Biochemist: The target is a DprA winged helix domain-containing protein from unclassified Boseongicola, possibly one domain of it: MDALDALEIATAYLRAAAPEFTVKDFSMNTGLNLDLATVTLDALASIGALEAGVGKGWDRSYVIKNRPSQRHGSF

The starting nanobody is: QVQLQESGGGLVQPGGSLRLSCAASGTDVVLNSMGWYRQAPGKERELVASIFNVGIPTYAESVEGRFTISRDNVKNTLYLQMNSLKPEDTAMYYCRDYTRDSWGQGTQVTVSS

Here is the predicted structure of the unmutated complex.
């Protein structure tokens, strides 16, 4: 699965996700592996959609800053 | 080895309905996160609907309220119920297992009067 596909899946997931979640939660719920999940979540944090929290690996947390609406929207 | 096979496509008039099926083997549909994609001629493939591991569905804006993604653990099958079909829904539809990163072969949906 390439990075663009992973980003599309992640954006869809964020519409329904809990406000705070870990890499483990995201990976389990989306089916994306640890490496791809981490890269995808850090990319979303870099553009301000998420705020990266504390923790390492599976325990690294993120907070949703801008939840996408059910209509197509930008972050 | 994961195998996904779509069926249920066809020719339908605008306003009609179809239900697509994605029969799976080598994976458990109810344990995995999966989705439906579509690709119209001359366009890029787009994500239409997802169902995440715990059963939470999400949809593209263009199909929200018209399409419903679901799954049946007894038949190990993913579904896409498509209502109020429009000509712009004409495309090849593909199921994908996100966990295994596997694709089906596609089923054609054509909406034409």
């Amino acid at each position: 699965m390439d990075a663009l596909d992973a980003l599309e899946i992640a954006t869809a997931y964020l519409r329904a996700a809990a406000p705070e979640f870990t890499v483990k939660d995201f990976s389990m719920n989306t089916g994306l592996n640890l490496d791809l999940a981490t890269v995808t979540l850090d990319a979303l944090a870099s553009i301000g959609a998420l705020e990266a929290g504390v923790g390492k690996g599976w325990d690294r947390s993120y907070v949703i800053k801008n939840r996408p609406s059910q209509r197509h929207g930008s972050f | 080895q994961v195998q996904l096979q779509e069926s249920g496509g066809g020719l339908v008039q605008p306003g009609g309905s179809l239900r697509l099926s994605c029969a799976a083997s080598g994976t458990d549909v109810v344990l995995n996160s999966m989705g439906w994609y579509r690709q119209a001629p001359g366009k890029e493939r787009e994500l239409v609907a997802s169902i995440f591991n715990v059963g939470i569905p999400t949809y593209a804006e263009s199909v929200e309220g018209r399409f419903t993604i679901s799954r049946d653990n007894v038949k190990n099958t993913l579904y896409l119920q498509m209502n109020s079909l429009k000509p712009e829904d004409t495309a090849m539809y593909y199921c994908r297992d996100y966990t295994r990163d596997s694709w089906g072969q596609g089923t054609q949906v054509t909406v034409s009067s």

Structural biologist: All structures here are computed, and every verdict on binding is a prediction from a modelled interface, not a measurement.

Biochemist: Numbering sequentially along each chain, the binder's R96 in CDR3 packs against target M1 and D5 and forms a salt bridge with D5. What does R96I do?

Structural biologist: It is predicted to diminish binding greatly. No reliable pose emerges, so new contacts are unknown, but losing the charge pair is a likely cause.

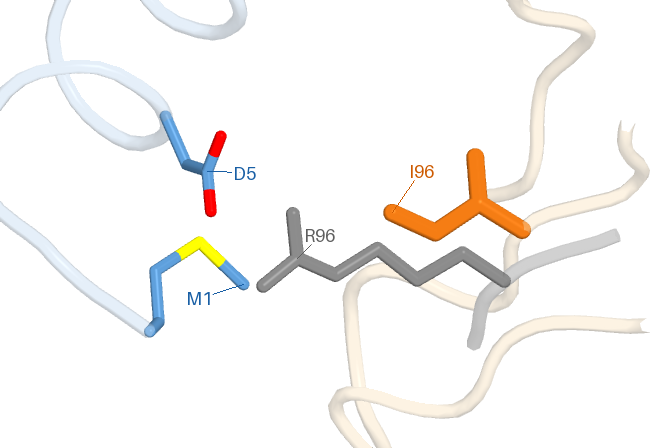
R96I beside target M1 and D5, with the old side chain gray, the new one orange and target residues blue. In every panel, a dashed line is a polar contact in that particular model; some don't hold up in repeat predictions, and the text doesn't count them.

Biochemist: What about S33H, V54S and T99N? S33 in CDR1 hydrogen-bonds to target N29's backbone and rests on T30; V54 in CDR2 grazes target N29, and T99 in CDR3 grazes G31.

Structural biologist: This mutant ranks worse. H33 bonds to target T30's backbone instead, and S54 bonds to N29, but the binder's L47 loses its backbone bond to target E8. The bulky histidine may shift the fit, though no edit is isolated.

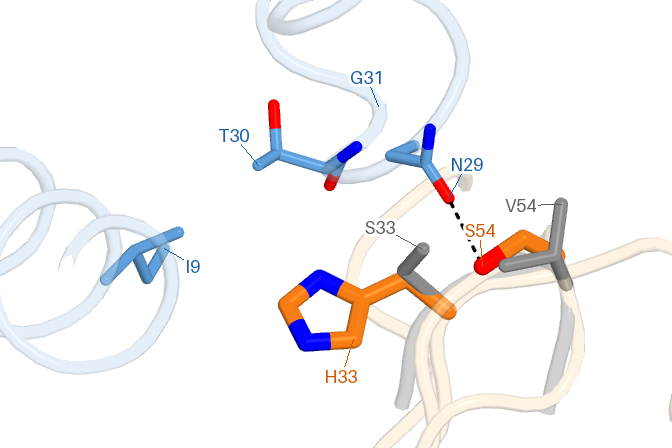
S33H and V54S with target I9, N29, T30 and G31.

Biochemist: In CDR2, N53 lies against target N29 and shares a backbone hydrogen bond with it, I56 brushes A16, and T58 sits on A12. How do N53L, I56L and T58V fare?

Structural biologist: Predicted affinity rises, and all three enter the baseline. L53 keeps a backbone bond and adds target M28, V58 extends to R15 and A16, and L56 still just brushes A16. Nonpolar side chains probably suit this largely nonpolar surface, but the credit is shared.

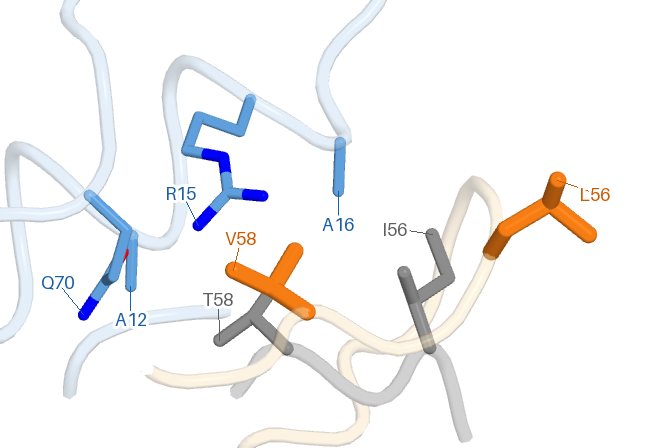
T58V and I56L with target A12, R15, A16 and Q70.

Biochemist: The binder's T99 has only glancing contact with target M28 and G31. And T99R?

Structural biologist: The modelled interaction gets stronger, so R99 joins the baseline. It skims the same residues, leaving the gain unexplained by contacts.

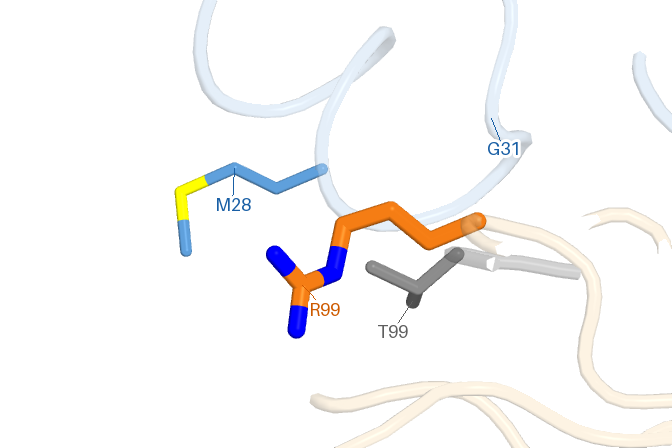
T99R near target M28 and G31.

Biochemist: Y98 in CDR3 leans on target I9 and T30. What happens with Y98F?

Structural biologist: It is predicted to be harmless, with no clear gain, and the baseline stays. F98 touches both residues too, suggesting the hydroxyl is dispensable.

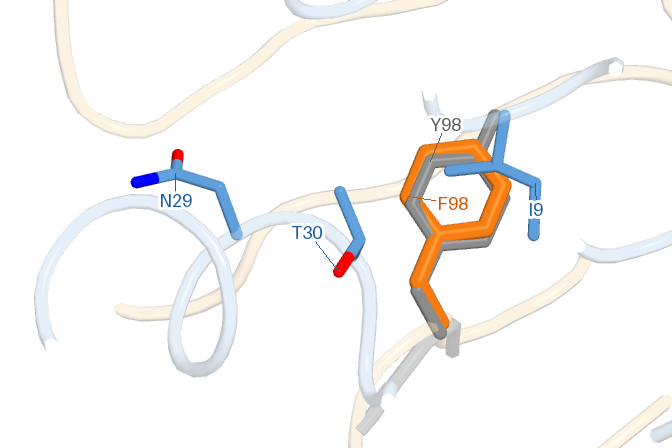
Y98F with target I9, N29 and T30.

Biochemist: Take V29A, V30N and V54D. The two CDR1 valines have no lasting target contact, while V54 skims target Y13, A16, A17 and N29.

Structural biologist: Predicted affinity falls sharply. D54 only grazes target A16, A17 and A18, and the binder's L47 loses its backbone bond to E8. The CDR1 replacements remain out of contact, though they might alter the loop's shape.

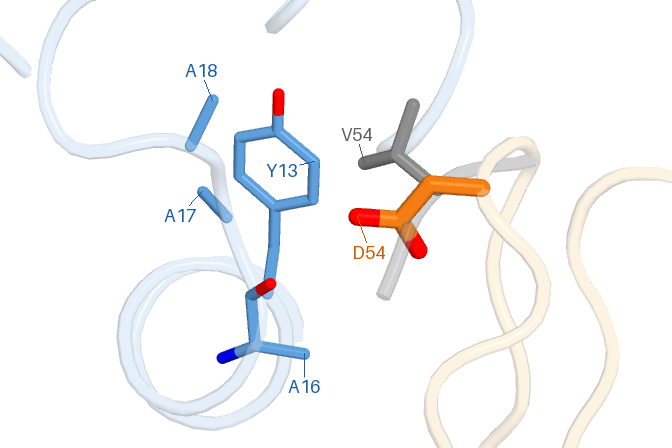
V54D with target Y13, A16, A17 and A18.

Biochemist: Suppose V54D comes with P57K and Y98F. V54 makes those same light contacts, P57 in CDR2 has no steady partner, and Y98 rests on target I9 and T30.

Structural biologist: That is predicted to boost binding, and all three are carried forward. D54 now hydrogen-bonds to target Y13 and packs against Y13 and N29. F98 keeps I9, and K57 has no steady partner. The new bond plausibly helps, but aspartate's value seems to depend on its surroundings; removing the proline may let the loop place it.

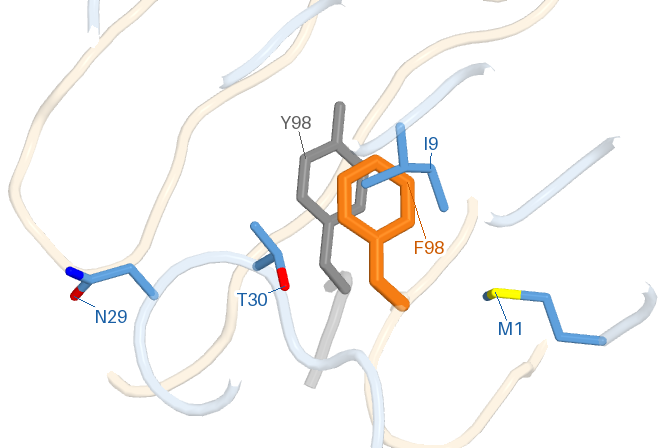
Y98F with target M1, I9, N29 and T30.

Biochemist: The binder's D28 and N32 in CDR1 and R100 in CDR3 make no persistent target contact. What of D28G, N32D and R100T?

Structural biologist: The mutant ranks about level, and the baseline stands. The replacements also stay clear of the target, which may explain the tolerance.

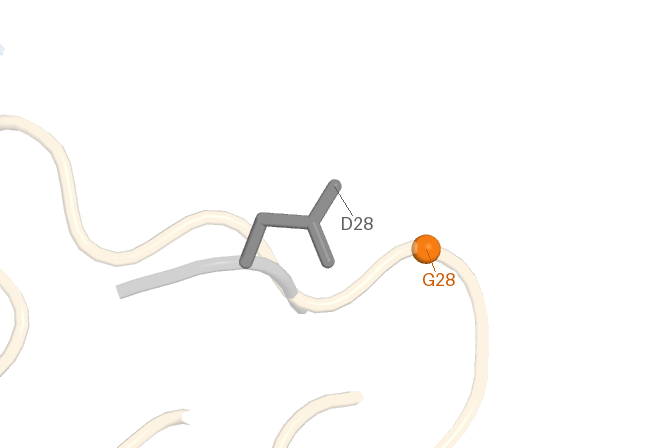
D28G, with the old binder laid onto the new pose and no target residue close enough to draw.

Biochemist: Consider D54V, Y59F and F98Y. D54 bonds to target Y13 and contacts N29, Y59 in CDR2 bonds through its backbone to R15, and F98 touches I9.

Structural biologist: The modelled interaction gets much weaker. F59 and Y98 preserve their predecessors' contacts, but V54 loses target Y13, and the binder's L47 loses I9 and its bond to E8. Since the ring swap at 98 was neutral earlier, I suspect the loss of D54, without excluding Y59F.

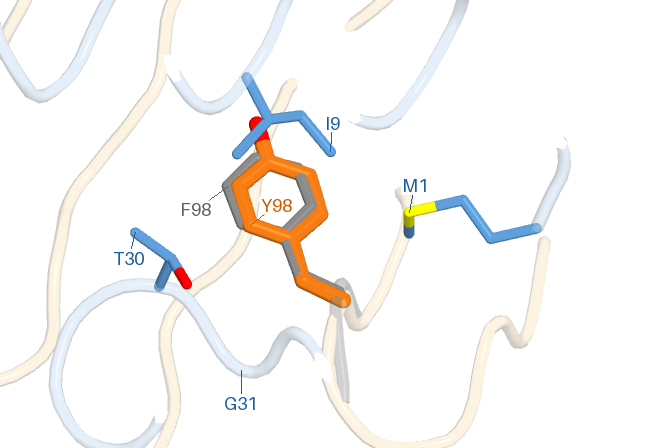
F98Y with target M1, I9, T30 and G31.

Biochemist: How about V58L, Y59R and R99G? V58 rests on target A12 and R15, Y59 has its backbone bond to R15, and R99 now lies against G31.

Structural biologist: Together they are predicted to be very harmful. L58 and R59 retain the old contacts, while G99 scarcely reaches target G31. Glycine may loosen CDR3, or R59 may repel target R15, but the contacts alone don't explain so large a drop.

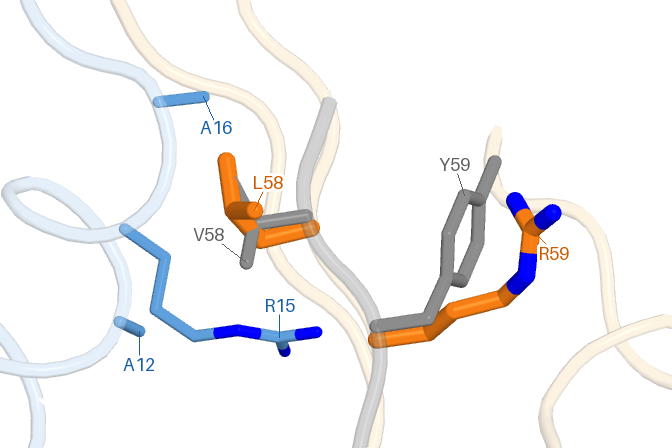
V58L and Y59R with target A12, R15 and A16.

Biochemist: The binder's R96 still contacts target M1 and pairs with D5. What does R96D give?

Structural biologist: It ranks far worse. D96 holds no target contact, and the binder's L53 loses its backbone-to-backbone bond with N29. An acid probably repels target D5, and the isoleucine result suggests that losing arginine is costly in itself.

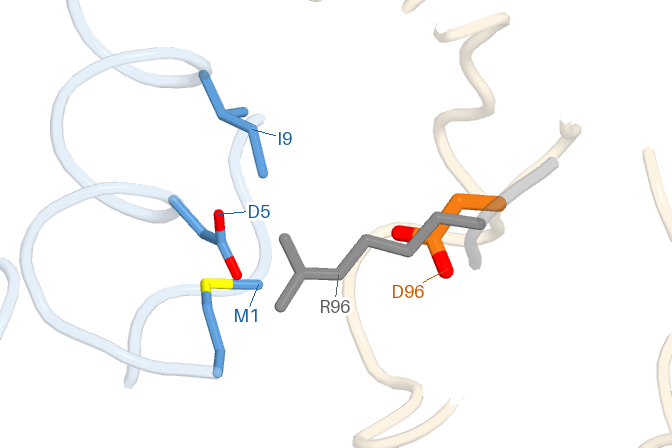
R96D with target M1, D5 and I9.

Biochemist: And R100T alone, where the binder's arginine has no stable partner on the target?

Structural biologist: Predicted affinity hardly moves, so it isn't adopted. T100 has no partner either; neighbouring R99 slips off target G31 at little apparent cost.

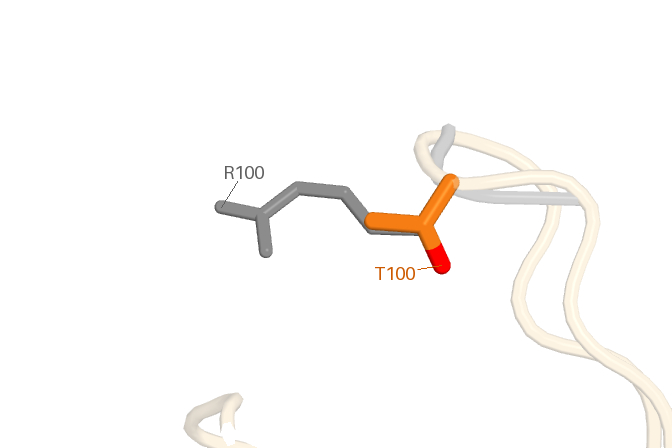
R100T, with no target residue near enough to draw.

Biochemist: The binder's V30 also lacks a steady contact. What about V30N by itself?

Structural biologist: It is predicted to be neutral, leaving the baseline as it is. N30 stays off the target. This hints that it wasn't solely behind the earlier drop with V29A and V54D, although the background differs.

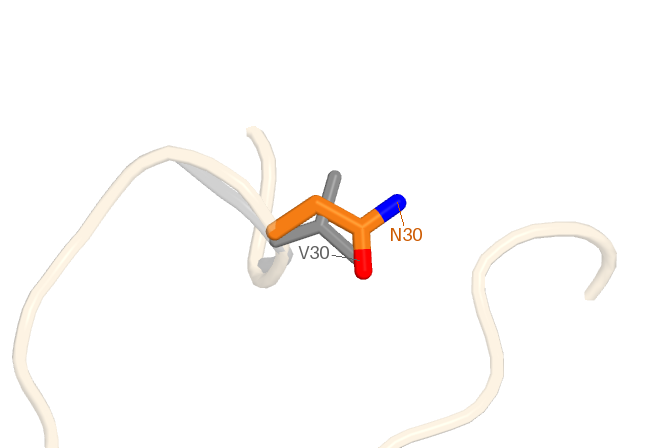
V30N, with no target residue within drawing range.

Biochemist: Now L56I, V58P and D101Y. L56 covers target Y13 and A16, V58 covers A12 and R15, and D101 in CDR3 touches M1 and bonds to its backbone.

Structural biologist: These are predicted to diminish binding. I56 adds target A17, but P58 loses R15, Y101 touches M1 without the bond, and the binder's L53 loses its backbone-to-backbone bond with N29. Proline may distort CDR2, or the missing M1 bond may matter; the effects can't be separated.

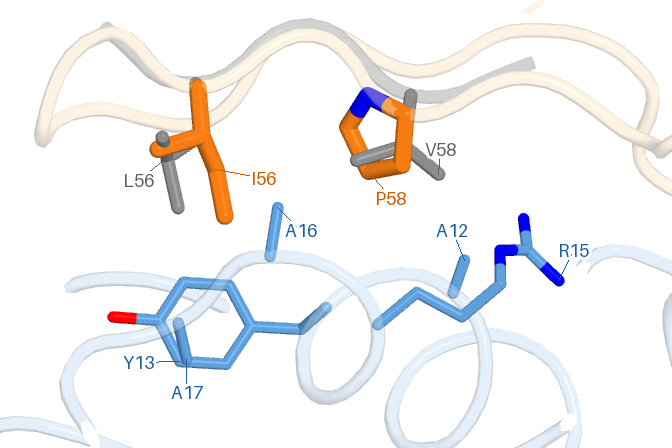
L56I and V58P with target A12, Y13, R15, A16 and A17.

Biochemist: What does Y59N do, given the binder's backbone bond from Y59 to target R15?

Structural biologist: The modelled interaction is essentially unchanged, as is the baseline. N59 keeps the bond, as phenylalanine and arginine did, so the ring seems unnecessary.

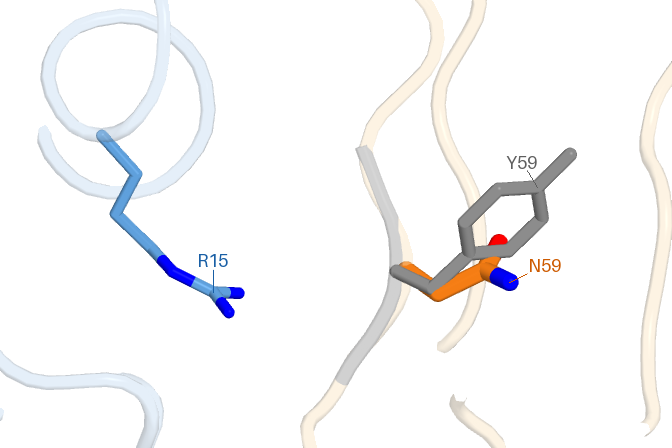
Y59N beside target R15.

Biochemist: In CDR3, R96 engages target M1 and D5, F98 rests on I9, and R99 on G31. What follows from R96L, F98N and R99T?

Structural biologist: Predicted affinity falls steeply. N98 keeps target I9 and bonds to T30's backbone, but L96 loses contact and T99 merely brushes G31. The missing salt bridge is the likeliest cause, given the single edits at 96, though the others may contribute.

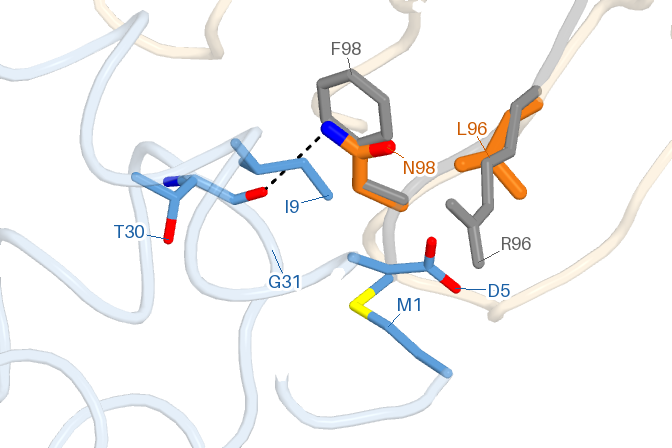
F98N and R96L with target M1, D5, I9, T30 and G31.

Biochemist: Which design is best overall?

Structural biologist: The one carrying N53L, V54D, I56L, P57K, T58V, Y98F and T99R. It ranks far better than the start, with a confidently predicted interface: QVQLQESGGGLVQPGGSLRLSCAASGTDVVLNSMGWYRQAPGKERELVASIFLDGLKVYAESVEGRFTISRDNVKNTLYLQMNSLKPEDTAMYYCRDFRRDSWGQGTQVTVSS

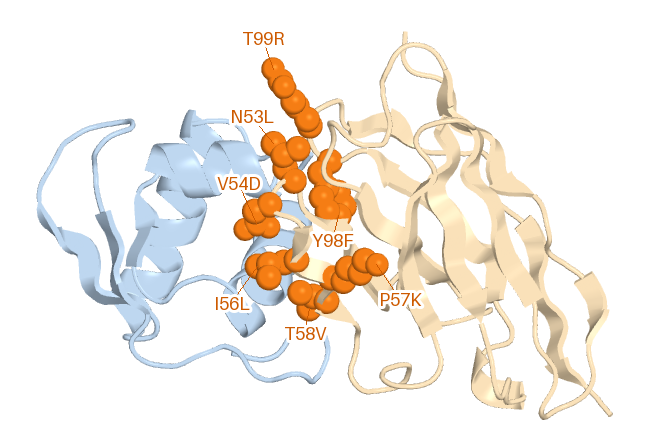
The whole final complex, target pale blue and binder pale orange, with side chains that differ from the start as orange spheres.

Biochemist: So what does this target want from a binder?

Structural biologist: Most clearly, the predictions favor arginine at binder position 96, paired with target D5. They favor nonpolar cover for the helix bearing target I9, A12, Y13 and A16, supplied by the binder's L47, F52, L56, V58 and an aromatic ring at 98, with L53 against target M28 and N29. Arginine beats threonine at 99, for unclear reasons.

The favored polar contacts, with less direct evidence, join binder S33 to target N29, D54 to Y13 when the loop allows, and D101 to M1. Framework E61 and E64 form salt bridges with target R71 and R15, though neither was varied. Binder positions 30 and 100 look tolerant, and 59 accepts asparagine.

The predictions argue against a hydrophobic or acidic residue at 96, and against combinations that break the backbone bonds from binder L47 to target E8 or from L53 to N29. Histidine at 33, leucine or proline at 58, arginine at 59 and glycine at 99 merit caution, though each appears only alongside other edits.